Q: What surface of the target does the binder cover?

A: The nanobody covers a helical stretch and neighbouring strands of a putative quinol monooxygenase from Mammaliicoccus sciuri, a surface mixing aromatic and charged side chains. All structures and binding effects here are computed, not measured.

Q: These are the sequences, each numbered sequentially rather than by an antibody scheme.

Target: MVEKDYVYCTAIIKSTNKVDYDQLIDIFKELEKNTSEEEGCISFQVIPMLKEKGTIALWEVWKDKEAFYKHHSFSHTIRIAEQKLTEVIVFESSVKLEI

Starting binder: QVQLQESGGGLVQAGGSLRLSCAASGNLSGVFLRGWYRQAPGKEREFVAGILLDDTAFYADSVKGRFTISRDNAKNTVYLQMNSLKPEDTAVYYCAVFLFRRNSPNPFDYYWGQGTQVTVSS

In silico complex, binder last:
Amino acid sequence: MVEKDYVYCTAIIKSTNKVDYDQLIDIFKELEKNTSEEEGCISFQVIPMLKEKGTIALWEVWKDKEAFYKHHSFSHTIRIAEQKLTEVIVFESSVKLEI
Amino acid sequence: QVQLQESGGGLVQAGGSLRLSCAASGNLSGVFLRGWYRQAPGKEREFVAGILLDDTAFYADSVKGRFTISRDNAKNTVYLQMNSLKPEDTAVYYCAVFLFRRNSPNPFDYYWGQGTQVTVSS
């Protein structure tokens, strides 16, 4: 049995109010589905937080740093990022991701 | 800011080859991935190839074995060698850089070049 040395990432993101909160959740649930299909994605969960605060929690588990970095190159990720629908309030990771 | 300039596009017969170049300038701190994308008329932009800081390269299935991404760090330039070109490779090709800056409200950011046309005739 080989121990897994996964990369864990946690984020709290906040709506920029370009779309309403319910629509934002629908968009991010589609991202959740597409991201979960990536080869190196162990888990990618979109967790709606309090609607009045406009926040979403992201819980991410990646096979390795390479999988985490490649995630940002995929069309389903870029398509969402280009819309500037959220800003990151908190980002933490279980390993150093500094370049 | 980051500026990207593609070159090397053109018209080529099916089965032929082209080499694209992308020179980068400006503030490159935090860059973790350089890539190539393409967009045919009426279609969404799609990933073609990427290269990480440790030179690990990865490719879309449709180009594996035919295209090779590489870089020259001294010139801040990435290349896409495209061999065995097919008419379905016809598109505008864009280079991109992806950056990570932990203490930003947008810690993951990216820049695109203006694109270079590749046309593969049958």

What does p.Leu33Ser do in the binder's CDR1?

A: Leu33 rests against target Ser73. Predicted affinity falls. Serine only grazes Ser73, and binder Phe98 and Arg102 lose contacts with target His72 and Ser93. Those indirect changes may matter more than the smaller side chain.

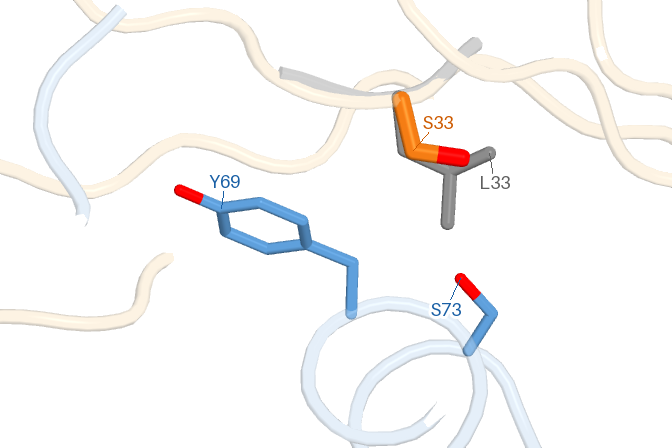
p.Leu33Ser near target Tyr69 and Ser73, with the old side chain gray, the new orange and target residues blue. Only one of the repeated predictions is pictured each time, with dashes for its possible hydrogen bonds; a bond that most other predictions lack is treated as absent in the text.

Q: And p.Leu52Ala + p.Leu53Phe + p.Phe58Asp in CDR2?

A: Leu52 touches target Glu66, Leu53 touches Ile99, and Phe58 lies against Lys70 and Ser73. The variant scores far below the start, with no reliable placement on the target. Lost hydrophobic packing is plausible, but no single substitution can be blamed.

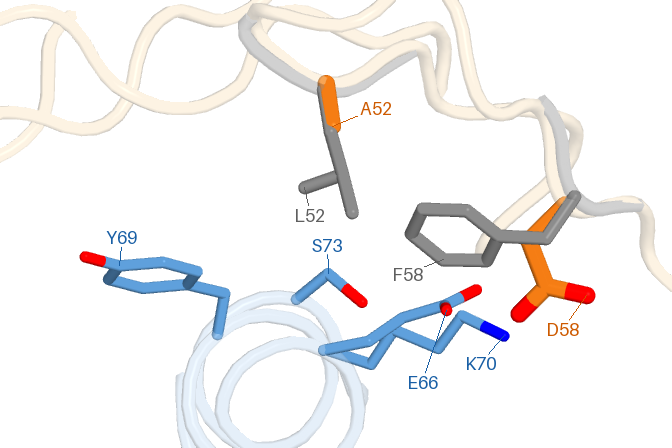
p.Phe58Asp and p.Leu52Ala, overlaid on the earlier pose, with target Glu66, Tyr69, Lys70 and Ser73.

Q: What about p.Val31Ala in CDR1?

A: Val31 just brushes target Ile99. Predicted affinity rises, making this the running best. Alanine brushes Ile99 too, so the contacts leave the gain unexplained.

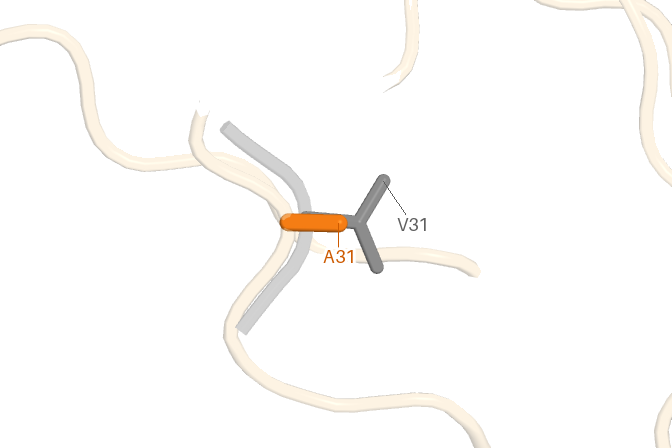
p.Val31Ala, with no target residue close enough to draw.

Q: How does p.Pro105Arg fare in CDR3?

A: Pro105 sits against target Glu87 and forms a backbone hydrogen bond with Val88. The variant is a much poorer predicted binder than the running best. Arginine keeps that bond but loses the Glu87 packing. Proline's rigid ring may hold the loop in shape along the target strand.

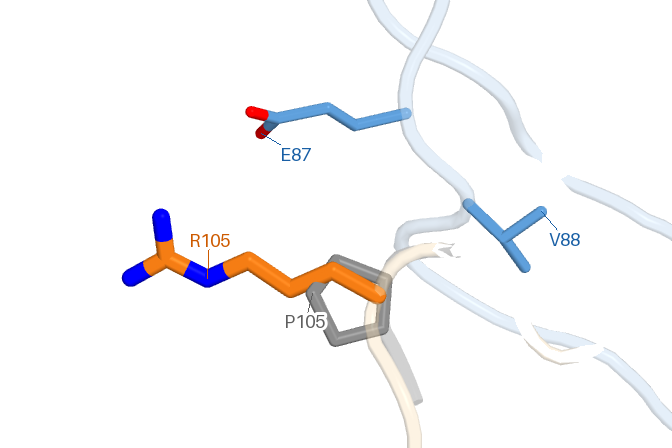
p.Pro105Arg with target Glu87 and Val88.

Q: And p.Asp54Ser + p.Phe58Tyr in CDR2?

A: Asp54 has no lasting contact, while Phe58 meets target Lys70 and Ser73. This pair is superior by the score and becomes the running best. Tyr58 keeps the Lys70 packing and hydrogen-bonds to Ser73, while binder Ser54 and Thr56 both hydrogen-bond to target Glu66. Replacing an acid near Glu66 and adding a hydroxyl to the ring could each help.

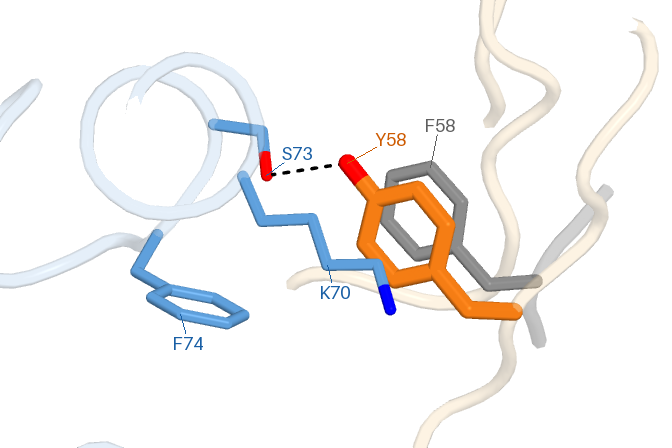
p.Phe58Tyr with target Lys70, Ser73 and Phe74.

Q: What of p.Phe98Trp + p.Pro105Arg + p.Asp109Ser in CDR3?

A: Phe98 touches target Ser73 and Ile78, Pro105 holds Glu87 and Val88, and Asp109 has no steady partner. Predicted affinity falls sharply. Trp98 adds a hydrogen bond to the target's His72 backbone, and Arg105 forms a salt bridge with Glu87 but loses the Val88 bond. Replacing the proline was costly alone, making it a likely contributor.

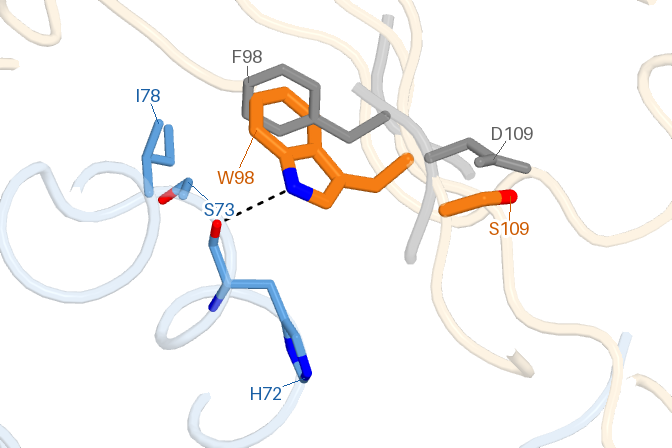
p.Phe98Trp and p.Asp109Ser with target His72, Ser73 and Ile78.

Q: What does p.Arg102Glu do in CDR3?

A: Arg102 lies against target Phe91 and Glu98, with a salt bridge to the latter and a hydrogen bond to Ser93. The variant scores about level with the running best and is not kept. Glutamate retains only the Phe91 packing, suggesting those polar links add little.

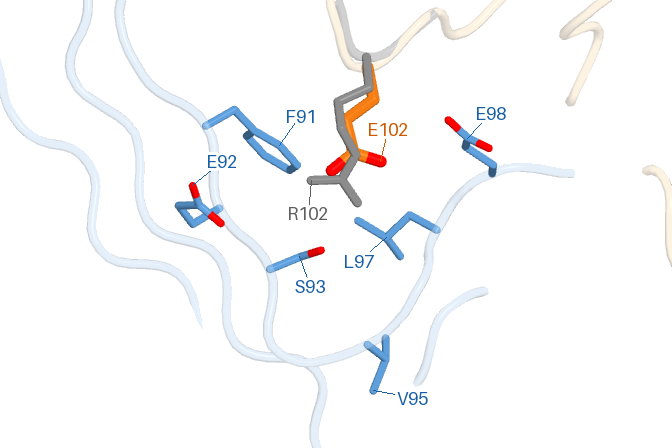
p.Arg102Glu with target Phe91, Ser93 and Glu98.

Q: And p.Leu33Gly + p.Leu53Thr + p.Arg102Glu?

A: Leu33 now only skims target Ser73, Leu53 rests on Ile99, and Arg102 has those same partners. This variant is expected to be a stronger binder, and all three substitutions carry forward. Gly33 makes no steady contact, Thr53 grazes Ile99, and Glu102 keeps Phe91. In the framework, binder Phe47 gains contacts with target Phe74 and Ser75, and Glu44 packs against Arg79. Since p.Arg102Glu alone was neutral, trimming one or both leucines may let the binder settle differently.

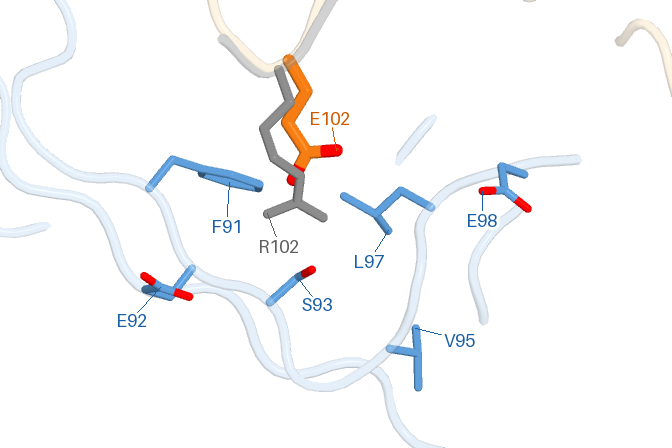
p.Arg102Glu with target Phe91, Ser93 and Glu98.

Q: What about p.Phe98Tyr in CDR3?

A: Phe98 leans on target Ser73. Predicted affinity is essentially unchanged, so phenylalanine stays. Tyrosine makes the same contact, its hydroxyl apparently finding no partner.

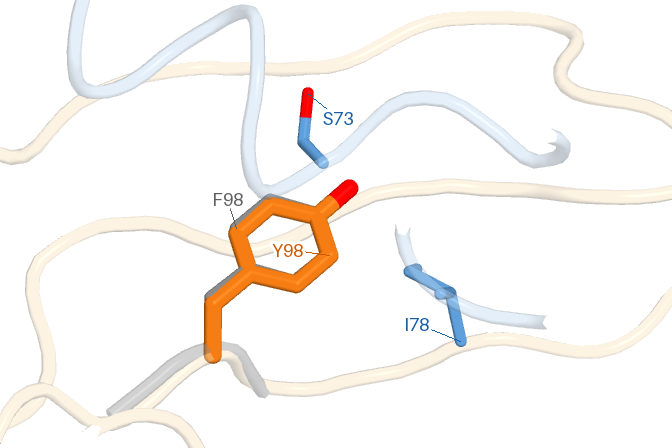
p.Phe98Tyr with target Ser73 and Ile78.

Q: And p.Ser54Val in CDR2?

A: Ser54 hydrogen-bonds to target Glu66. The two designs are comparable by the score, and serine remains. Valine packs against Glu66 instead, so this particular hydrogen bond seems replaceable.

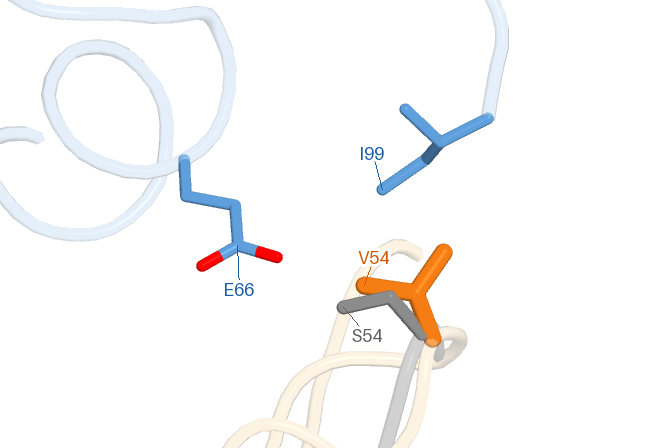
p.Ser54Val with target Glu66 and Ile99.

Q: How does p.Phe32Leu + p.Tyr58Gln fare?

A: Phe32 in CDR1 lies against target Tyr69 and His72, while Tyr58 covers Lys70 and Phe74 and bonds to Ser73. The variant is far inferior by the score and has no dependable docked structure. Two rings go at once, and either loss could be responsible.

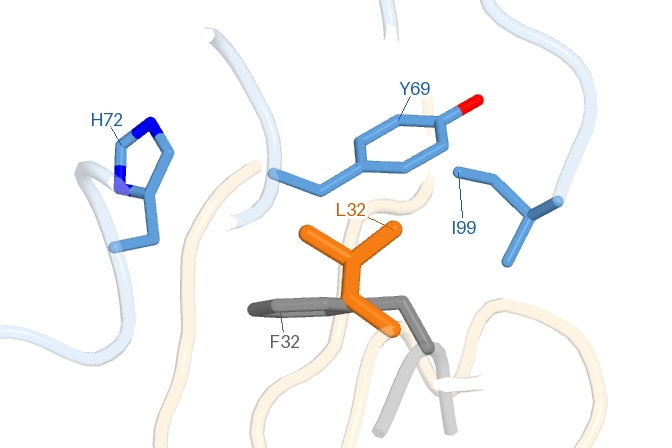
p.Phe32Leu with target Tyr69, His72 and Ile99.

Q: What does p.Thr56Ser do in CDR2?

A: Thr56 both packs against and hydrogen-bonds to target Glu66. Predicted affinity holds about steady, and threonine is retained. Serine preserves the bond without the packing, so the methyl group looks dispensable.

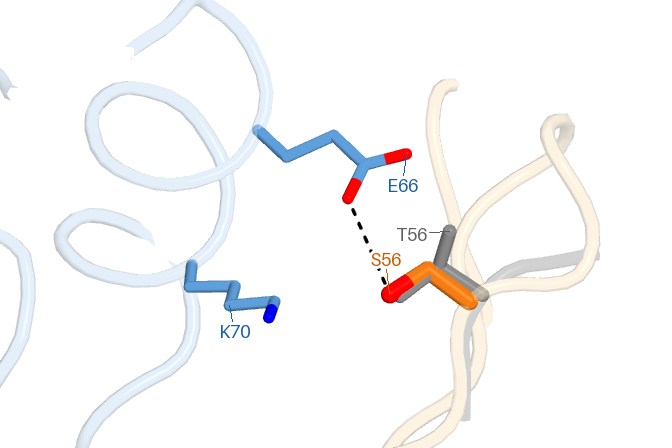
p.Thr56Ser with target Glu66 and Lys70.

Q: And p.Phe108Tyr + p.Tyr110Leu in CDR3?

A: Phe108 nestles against target Phe68 and His72. Tyr110 touches His72 and Ile78 and hydrogen-bonds to the His72 backbone. The pair is expected to be a much weaker binder. Tyr108 keeps its packing and adds a bond to His72, but Leu110 holds only Ile78, and binder Phe32 also loses His72. Disrupting the rings around that histidine may be the cost, though neither substitution is isolated.

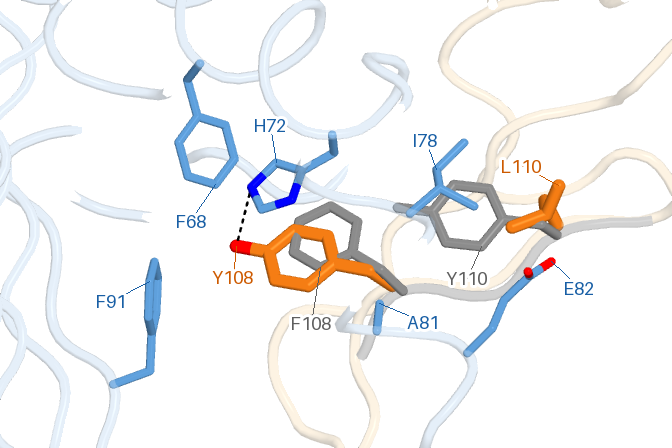
p.Phe108Tyr and p.Tyr110Leu with target Phe68, His72 and Ile78.

Q: What about p.Tyr58Gly?

A: Tyr58 spans target Lys70, Ser73 and Phe74. Predicted affinity falls steeply, and the binder can no longer be placed with confidence. This substitution stands alone, which suggests the ring anchors CDR2, consistent with the uncertain structures of the aspartate and glutamine variants.

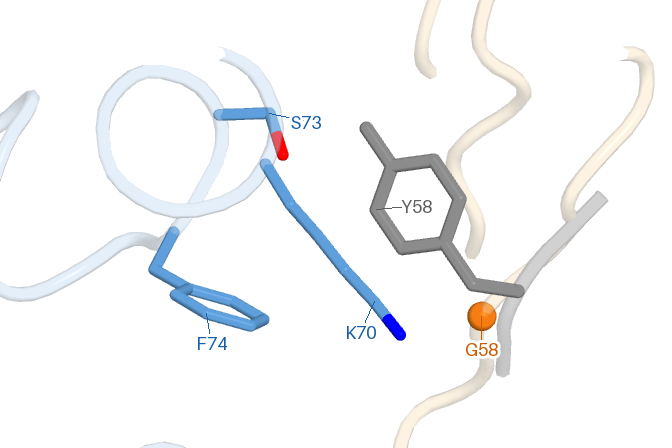
p.Tyr58Gly with target Lys70, Ser73 and Phe74.

Q: And p.Leu52Arg + p.Glu102Met?

A: Leu52 lies against target Glu66 and Lys70, and Glu102 against Phe91. The variant scores far below the running best. Arg52 trades Lys70 for Tyr69 and forms a salt bridge with Glu66, while binder Ser54 and Thr56 lose their bonds to that glutamate. Met102 has no stable contact. Arginine may displace the hydroxyls, but the lost Phe91 contact could also count.

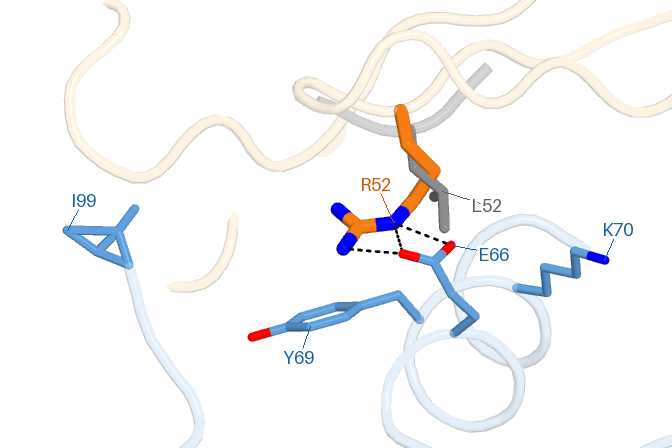
p.Leu52Arg with target Glu66, Tyr69 and Lys70.

Q: What of p.Phe32Ile + p.Tyr58Phe + p.Phe108His?

A: Phe32 touches target Tyr69 and His72, Tyr58 meets Lys70, Ser73 and Phe74, and Phe108 contacts Phe68 and His72. This is a far poorer predicted binder. Ile32 loses His72, Phe58 keeps its packing without the hydrogen bond, and His108 bonds to His72 but loses Phe68. Thinner aromatic packing is a plausible cause, though the three effects cannot be separated.

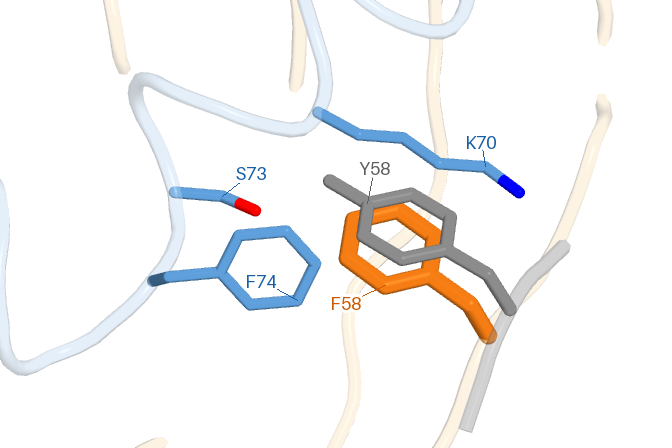
p.Tyr58Phe with target Lys70, Ser73 and Phe74.

Q: Which design is the overall best?

A: It carries p.Val31Ala + p.Leu33Gly + p.Leu53Thr + p.Asp54Ser + p.Phe58Tyr + p.Arg102Glu. It scores far above the start, and its interface is confidently predicted.

Final binder: QVQLQESGGGLVQAGGSLRLSCAASGNLSGAFGRGWYRQAPGKEREFVAGILTSDTAYYADSVKGRFTISRDNAKNTVYLQMNSLKPEDTAVYYCAVFLFRENSPNPFDYYWGQGTQVTVSS

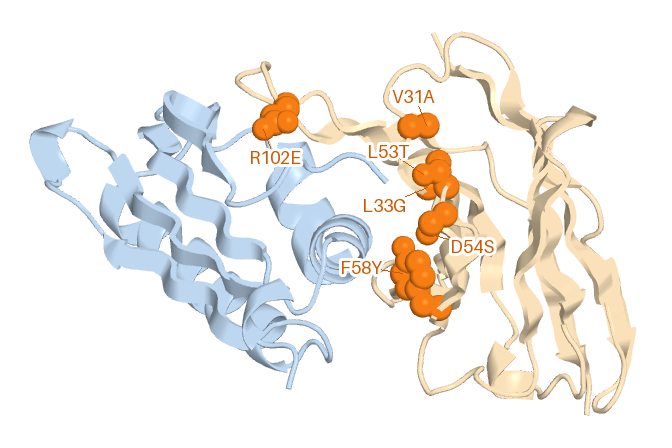
The final complex, target pale blue and binder pale orange, with side chains differing from the start as orange spheres.

Q: What does this target want from a binder?

A: The predictions favor an aromatic ring at binder position 58, tyrosine in the best design, over target Lys70, Ser73 and Phe74, and proline at 105 beside target Glu87 and Val88. They also favor keeping binder Phe32, Phe108 and Tyr110 around target His72, although that evidence comes from combined substitutions. Near target Glu66, they favor uncharged binder residues: leucine at 52, serine or valine at 54, and threonine or serine at 56. The framework's Tyr37, Glu44, Arg45, Phe47 and Trp112 complete the modelled interface, untested by substitution.

Alanine is favored at binder position 31. Glycine at 33 and threonine at 53 help only as part of a combination, and serine at 33 is unfavorable. Position 98 accepts phenylalanine or tyrosine, and 102 arginine or glutamate. The predictions argue against removing the central rings or the proline, even in variants that gain a salt bridge or hydrogen bond.